How does a small protein grip a surface that mixes greasy side chains, charges and exposed backbone? Nonpolar groups gain from burial, but polar groups give up water and need a partner in return. That is the problem posed by this site on a peptidase S9 prolyl oligopeptidase catalytic domain-containing protein from Sulfuracidifex.

Target sequence: MRCLVLHGKNSSPEKIKWLTDPISKFAEVESPFVDMEVSEIVEKFRHENYECFAGHSRGGTAALILGSIRPSVVIAVSSPTDRKLQLDHLSKFPDDTPQSSLYKDLSKVRDLDSSSPINYVEGLKNSSILLIYGDSDQIVPRRHGEVLCEKLANCRLEIVKGMKHSPMGQQIGQINRIISEFLKYYVNSRRIT

Starting binder, 63 residues: MKKRKFSKKQQRRLKREFLRAVRSGKLTPLQRFHFETILENFLRRGFVDKREYERMKKLLEAR

Predicted structure:
Amino acid sequence: MRCLVLHGKNSSPEKIKWLTDPISKFAEVESPFVDMEVSEIVEKFRHENYECFAGHSRGGTAALILGSIRPSVVIAVSSPTDRKLQLDHLSKFPDDTPQSSLYKDLSKVRDLDSSSPINYVEGLKNSSILLIYGDSDQIVPRRHGEVLCEKLANCRLEIVKGMKHSPMGQQIGQINRIISEFLKYYVNSRRIT
Amino acid sequence: MKKRKFSKKQQRRLKREFLRAVRSGKLTPLQRFHFETILENFLRRGFVDKREYERMKKLLEAR
Repeated sequence: MRCLVLHGKNSSPEKIKWLTDPISKFAEVESPFVDMEVSEIVEKFRHENYECFAGHSRGGTAALILGSIRPSVVIAVSSPTDRKLQLDHLSKFPDDTPQSSLYKDLSKVRDLDSSSPINYVEGLKNSSILLIYGDSDQIVPRRHGEVLCEKLANCRLEIVKGMKHSPMGQQIGQINRIISEFLKYYVNSRRIT
Repeated sequence: MKKRKFSKKQQRRLKREFLRAVRSGKLTPLQRFHFETILENFLRRGFVDKREYERMKKLLEAR
């Protein structure tokens, strides 16, 4: 299984080893550097033959949309599913916060709906989806996972207590366990056939 | 949590669609993984009880 793993805004492949490492036990991982908006990431990779798409934050938003094009495995961590909901949340923070900076950048995106996974449910119904959020994430609240999984029978939502926008310390081990438990069914499927 | 719930009629439809798809032919590894994750979600969401889950899992494993 080939898996595309995408980092978030102002990040890099090296900063998401906590995501790539557990996936690499089950898949051949490709983790390119991406410095563009969700729609441009989707256009870059939409014709590639990946069976799995994963990502953190903006990268997970792109992974969900890519995973709507054909039956796929999708793993998204701390990822917006509704960019209008994201914009509204970020608008509430003071100047000189990371949230205010992200708000300014998001306000410049021309078409928030086309970069919102919540609008791709018809395609996502055919994919196997794992969503992971921290209940202390002040950038992308867990509500993003709730709104998407309310529309999809095939959507697993996991909440990591005390996690902010990225896992730290023991939370990295918890993420590893969640991902490994989800992907173990793929190993069993390969062994049976 | 209290938003778009799947009605009991919708749950029965989803279960019928699962059974029809699983019985339709041999499954690729990706298709089998897809149906395994759906069945796990049925259990987590209460669409099936443990006994029904085990029956559906055995059917899936036989494919």

The binder lays its second helix across the site. Each mutant is compared with the parent sequence, meaning the best binder so far. All structures and binding changes here are computed, not measured.

Binder L30 grazes target P71, V73 and Y186. Binder F33 sits among target V73, S128, F182, L183, Y185 and Y186, while binder H34 hydrogen-bonds to target S128. How do L30->Y, F33->K and H34->M together change predicted affinity?

Result: It falls sharply, and no reliable bound structure emerges. Putting a charged lysine into a largely nonpolar patch is a plausible cause, though the edits cannot be separated.

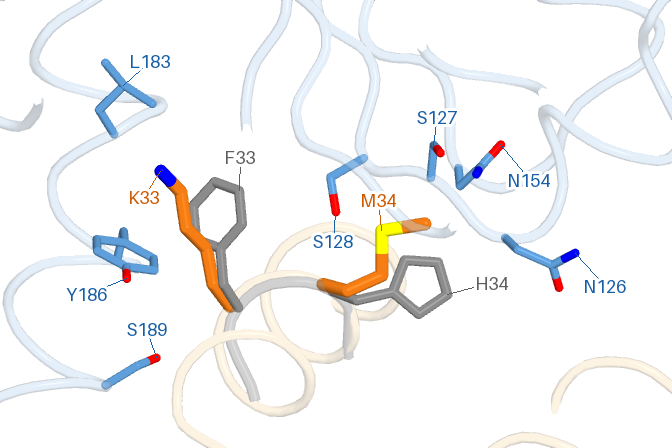
H34->M and F33->K, overlaid on the parent's pose near target S128, L183 and Y186, with old side chains gray, new ones orange and target residues blue. Each close-up shows one of several predicted models, with close polar atoms joined by dashes; the text follows the consensus of the predictions, so the two can differ.

Binder E36 rests against target Y185, and E61, in the third helix, has no lasting target contact. Does a mutant with E36->M and E61->L at least match the parent's predicted binding?

Result: Yes, it surpasses it, and both edits are kept. M36 still lies against target Y185 and L61 stays clear, while binder H34 and T37 lose their hydrogen bonds to target S128. Methionine may suit an aromatic neighbor better than a carboxylate does, but neither edit is tested alone.

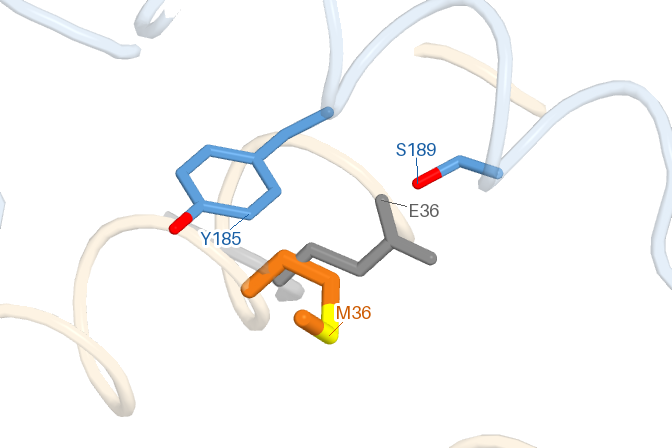
E36->M beside target Y185 and S189.

Binder E40, a helical turn beyond M36, touches target Y185 and hydrogen-bonds to it. Is E40->Q worth pursuing for binding?

Result: No, it is predicted to bind worse. Q40 keeps the packing but loses the hydrogen bond. A charged carboxylate is probably a better acceptor for the tyrosine hydroxyl than a neutral amide.

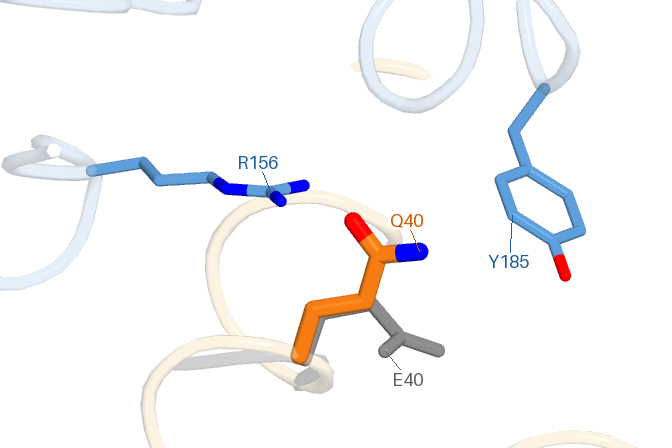
E40->Q with target Y185 and R156.

Binder T37, in the second helix, lies against target S128 and N154. Would T37->V hold the target more firmly?

Result: Yes, the modelled grip is firmer, and the edit joins the parent sequence. V37 contacts target N154 and F182, and binder L30 settles against target P71. Threonine's hydroxyl has already lost its bond to target S128, so a methyl in its place likely preserves the shape while making burial cheaper.

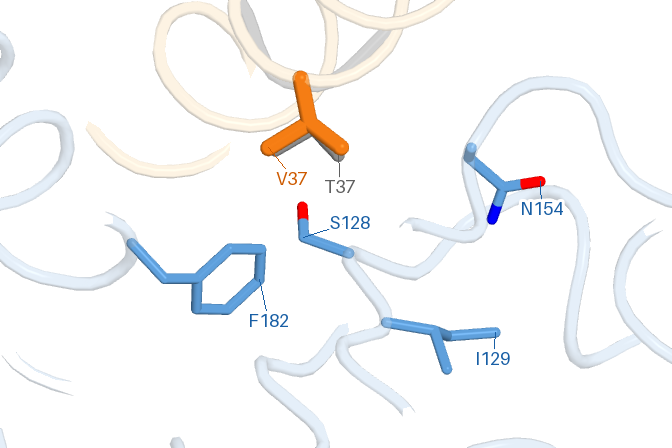
T37->V among target S128, N154 and F182.

Binder L14, in the first helix, leans on target A153. What does L14->R do to predicted affinity?

Result: It falls. R14 only brushes target A153, and binder F6 loses contact with target L152 and A153, although binder I38 now reaches that alanine. A long, charged side chain seems to disturb this small nonpolar cluster.

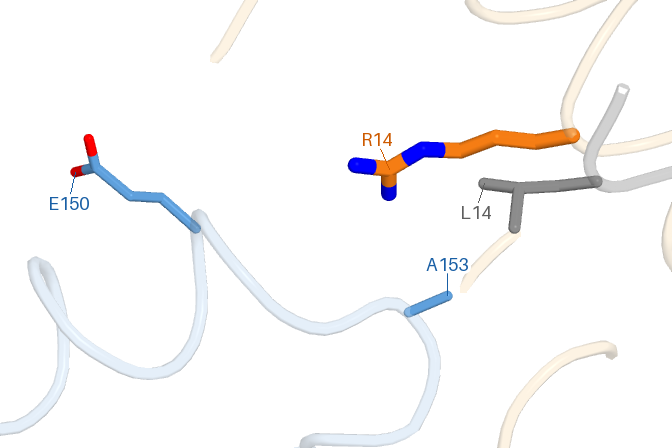
L14->R near target A153 and E150.

Binder A21, also in the first helix, makes no persistent target contact. Does A21->G meet the standard set by the parent?

Result: Yes, its computed binding is better, and the edit is kept. G21 does not engage the target either, while binder F6 trades target A153 for E150. These contacts do not explain the gain.

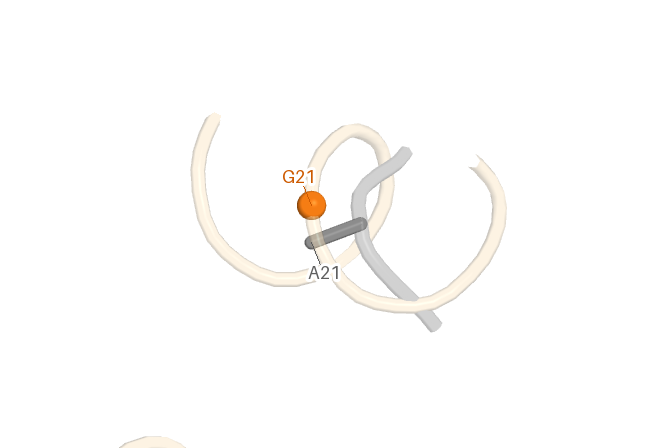
A21->G, with no target residue close enough to show.

Binder K2 and R4, in the N-terminal loop, have no stable hold on the target in this parent. Are K2->N and R4->G worth pursuing?

Result: Not for binding, which is predicted to be about the same, so the parent stands. Neither new residue engages the target, though binder R44 gains a hydrogen bond to the backbone of target L157. The two lost charges apparently contribute little here.

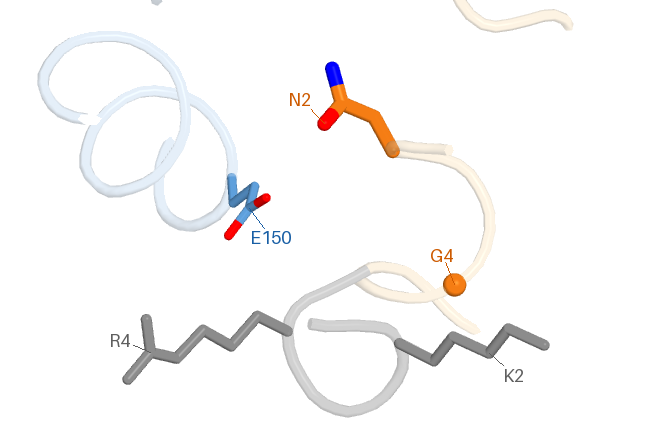
R4->G and K2->N near target E150, with the parent overlaid on the mutant's pose.

Binder K3 in that loop, F47 in the loop after the second helix and L61 all lack regular target contacts. Would K3->Y, F47->I and L61->E tighten the hold?

Result: Yes, a firmer hold is predicted, and all three carry forward, returning position 61 to glutamate. Y3 lies across target E146, C149, E150 and L157. Binder R4 gains a backbone hydrogen bond to target E150, and binder F6 regains target A153. I47 stays clear, and E61 just grazes target I192. The tyrosine's broad ring may anchor the loop, although its effect is not isolated.

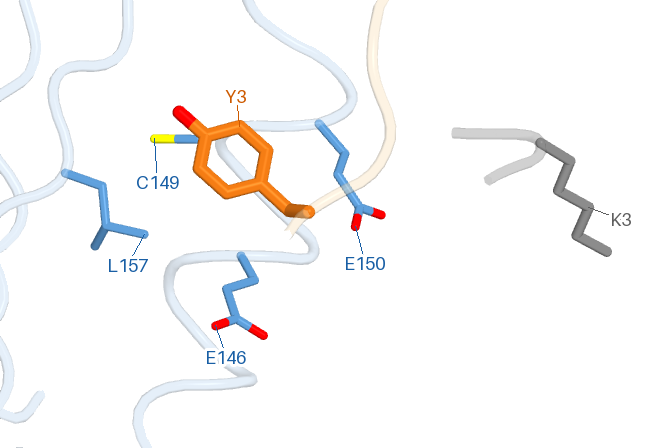
K3->Y with target E146, C149, E150 and L157, the parent overlaid on the mutant's pose.

Binder F6 contacts target A153, which binder F42 brushes from the second helix. Binder H34 touches target N126 and N154 and hydrogen-bonds to the S127 backbone. How does predicted affinity respond to F6->R, H34->N and F42->T?

Result: It drops steeply. R6 only skims target C149, E150 and L152, T42 loses contact, and N34 hydrogen-bonds to target K125 and S128 instead. Binder Y3 loses part of its footing, and binder R4 its backbone bond. Removing both phenylalanines may undermine the loop, but the blame cannot be assigned to one edit.

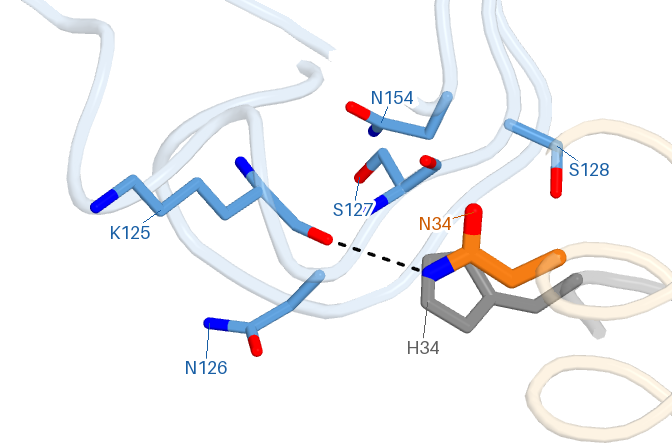
H34->N near target K125, N126, S127 and S128.

Binder Y3 covers the patch around target C149, binder F33 occupies the aromatic patch, and binder V37 meets target N154 and F182. Do Y3->K, F33->I and V37->W together keep binding at the parent's level?

Result: No, the prediction falls far short, with no trustworthy bound arrangement. Two well-placed rings are removed, and tryptophan may be too bulky for valine's spot. Any of these could contribute.

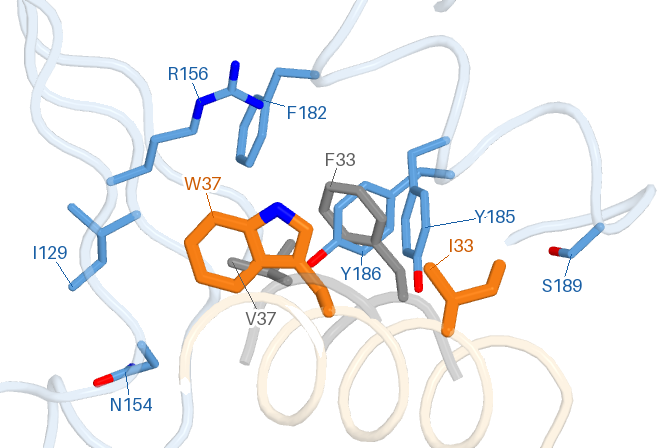
F33->I and V37->W near target N154, F182, Y185 and Y186.

Binder K2 now lightly touches target R142 and E146. Is K2->N worthwhile on its own?

Result: Not for binding, as computed affinity barely changes, and the parent stays. N2 brushes the same residues, suggesting that this peripheral position does not depend on its charge.

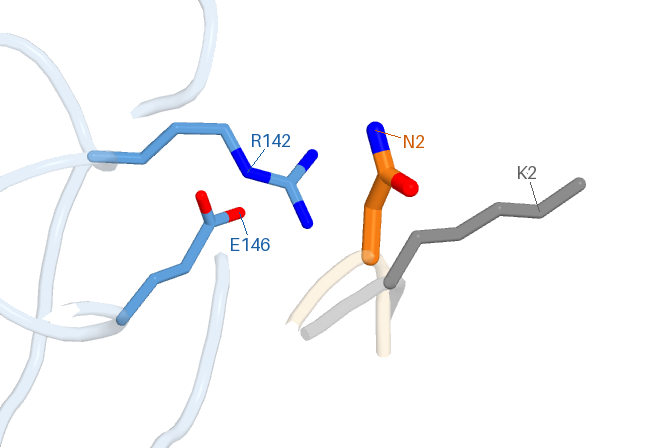
K2->N beside target R142 and E146.

Binder Y3 lies on its patch, binder E40 hydrogen-bonds to target Y185, and binder R45 hydrogen-bonds to the backbone of target C149 and L152. Would Y3->S, E40->L and R45->Q give a firmer grip?

Result: No, the modelled grip is much weaker. S3 and Q45 have no lasting target contacts, and L40 touches target Y185 without a hydrogen bond, as Q40 did. Glutamine is shorter than arginine and uncharged, so it probably cannot bridge those backbone carbonyls. The share of each loss is unknown.

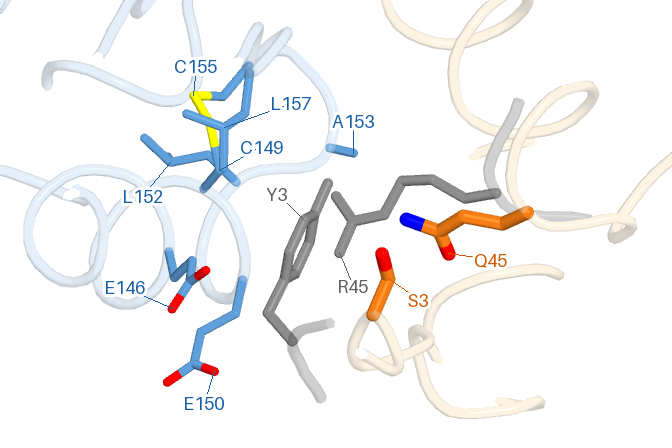
Y3->S and R45->Q near target E146, C149, E150 and L152.

Binder K2 remains at the fringe, and L39, in the second helix, has no consistent target contact. What happens to predicted affinity with K2->N and L39->A?

Result: It holds steady, and neither edit is kept. N2 grazes target R143 and A39 stays clear. Binder E40 gains a salt bridge with target R156, while binder F33 loses its backbone hydrogen bond to target S189, changes that may offset each other.

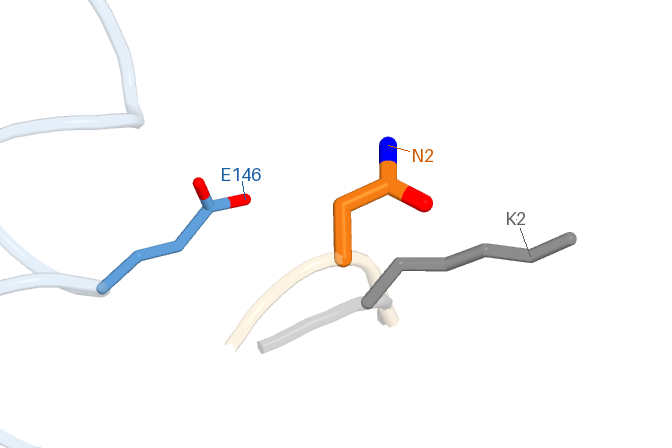
K2->N near target E146.

Binder F42 makes only glancing contact with target A153. Does F42->K bind at least as well as the parent?

Result: No, it is predicted to fall far short. K42 does not engage the target, binder Y3 loses target E146, and binder R4 loses its hold on target E150. The mutant containing T42 lost loop contacts too, so F42 probably supports the binder's own structure and positions that loop. A slight target contact does not make a residue dispensable.

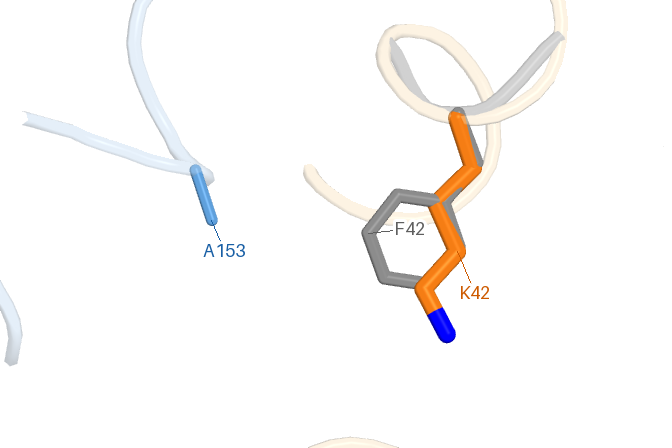
F42->K near target A153.

Binder K58, in the third helix, has no sustained target contact. Is K58->R worth pursuing?

Result: Not for binding, which is essentially unchanged in the model, so K58 stays. R58 also makes no lasting contact, and exchanging one positive side chain for another likely leaves the interface alone.

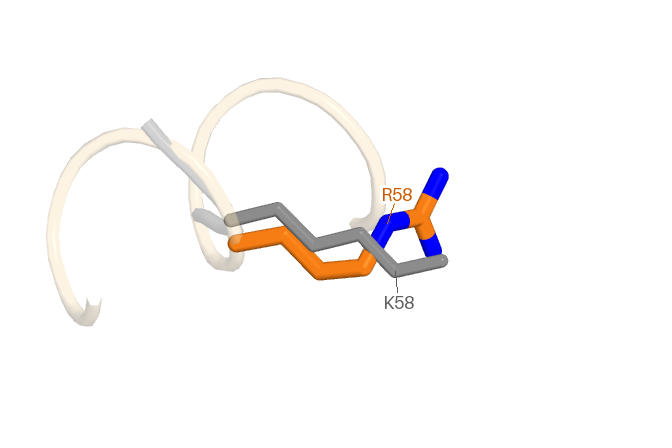
K58->R, with no target residue within drawing range.

Binder R13, in the first helix, has no regular contact with the target. Would R13->E make the binder hold on more firmly?

Result: No, the predicted hold is about as firm as before, and the edit is not kept. E13 stays off the target too, which probably explains why reversing the charge matters so little.

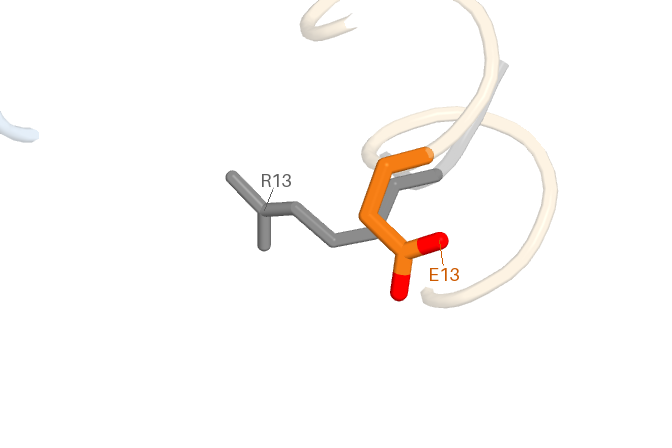
R13->E, with no target residue near enough to draw.

The best design carries K3->Y, A21->G, E36->M, T37->V and F47->I. Its interface is modelled with confidence, and its predicted binding is far better than the starting binder's.

Final sequence: MKYRKFSKKQQRRLKREFLRGVRSGKLTPLQRFHFMVILENFLRRGIVDKREYERMKKLLEAR

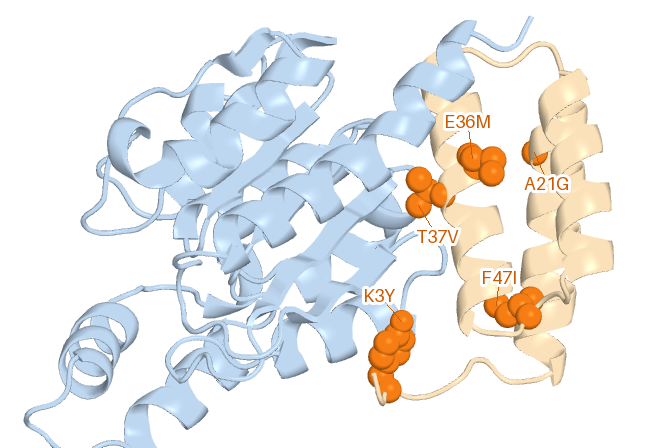
The final complex, with the target pale blue, the binder pale orange and side chains that differ from the start as orange spheres.

What does this target want? The predictions favor a nonpolar center on the binder's second helix, with F33 against target V73, F182, Y185 and Y186, a compact V37 against target F182, and M36 beside target Y185. Around it they favor matched polar groups, especially the carboxylate of binder E40 for target Y185. Binder N41, R44 and R45 hydrogen-bond to target backbone between C149 and L157, and binder R44 also pairs with target E158.

At the site's edge, the predictions favor an aromatic residue at binder position 3 over target C149 and L157, with binder F6, L14 and F42 remaining nonpolar near target A153. Support for positions 3, 6, 33, 36 and 45 rests on contacts and combined edits, so it is less certain. The models argue against positive charges at binder positions 14 and 42, against neutralizing position 40 and, more tentatively, against a charge at 33 or great bulk at 37. Binder positions 2, 13, 39 and 58 tolerate the edits tried, with no predicted gain.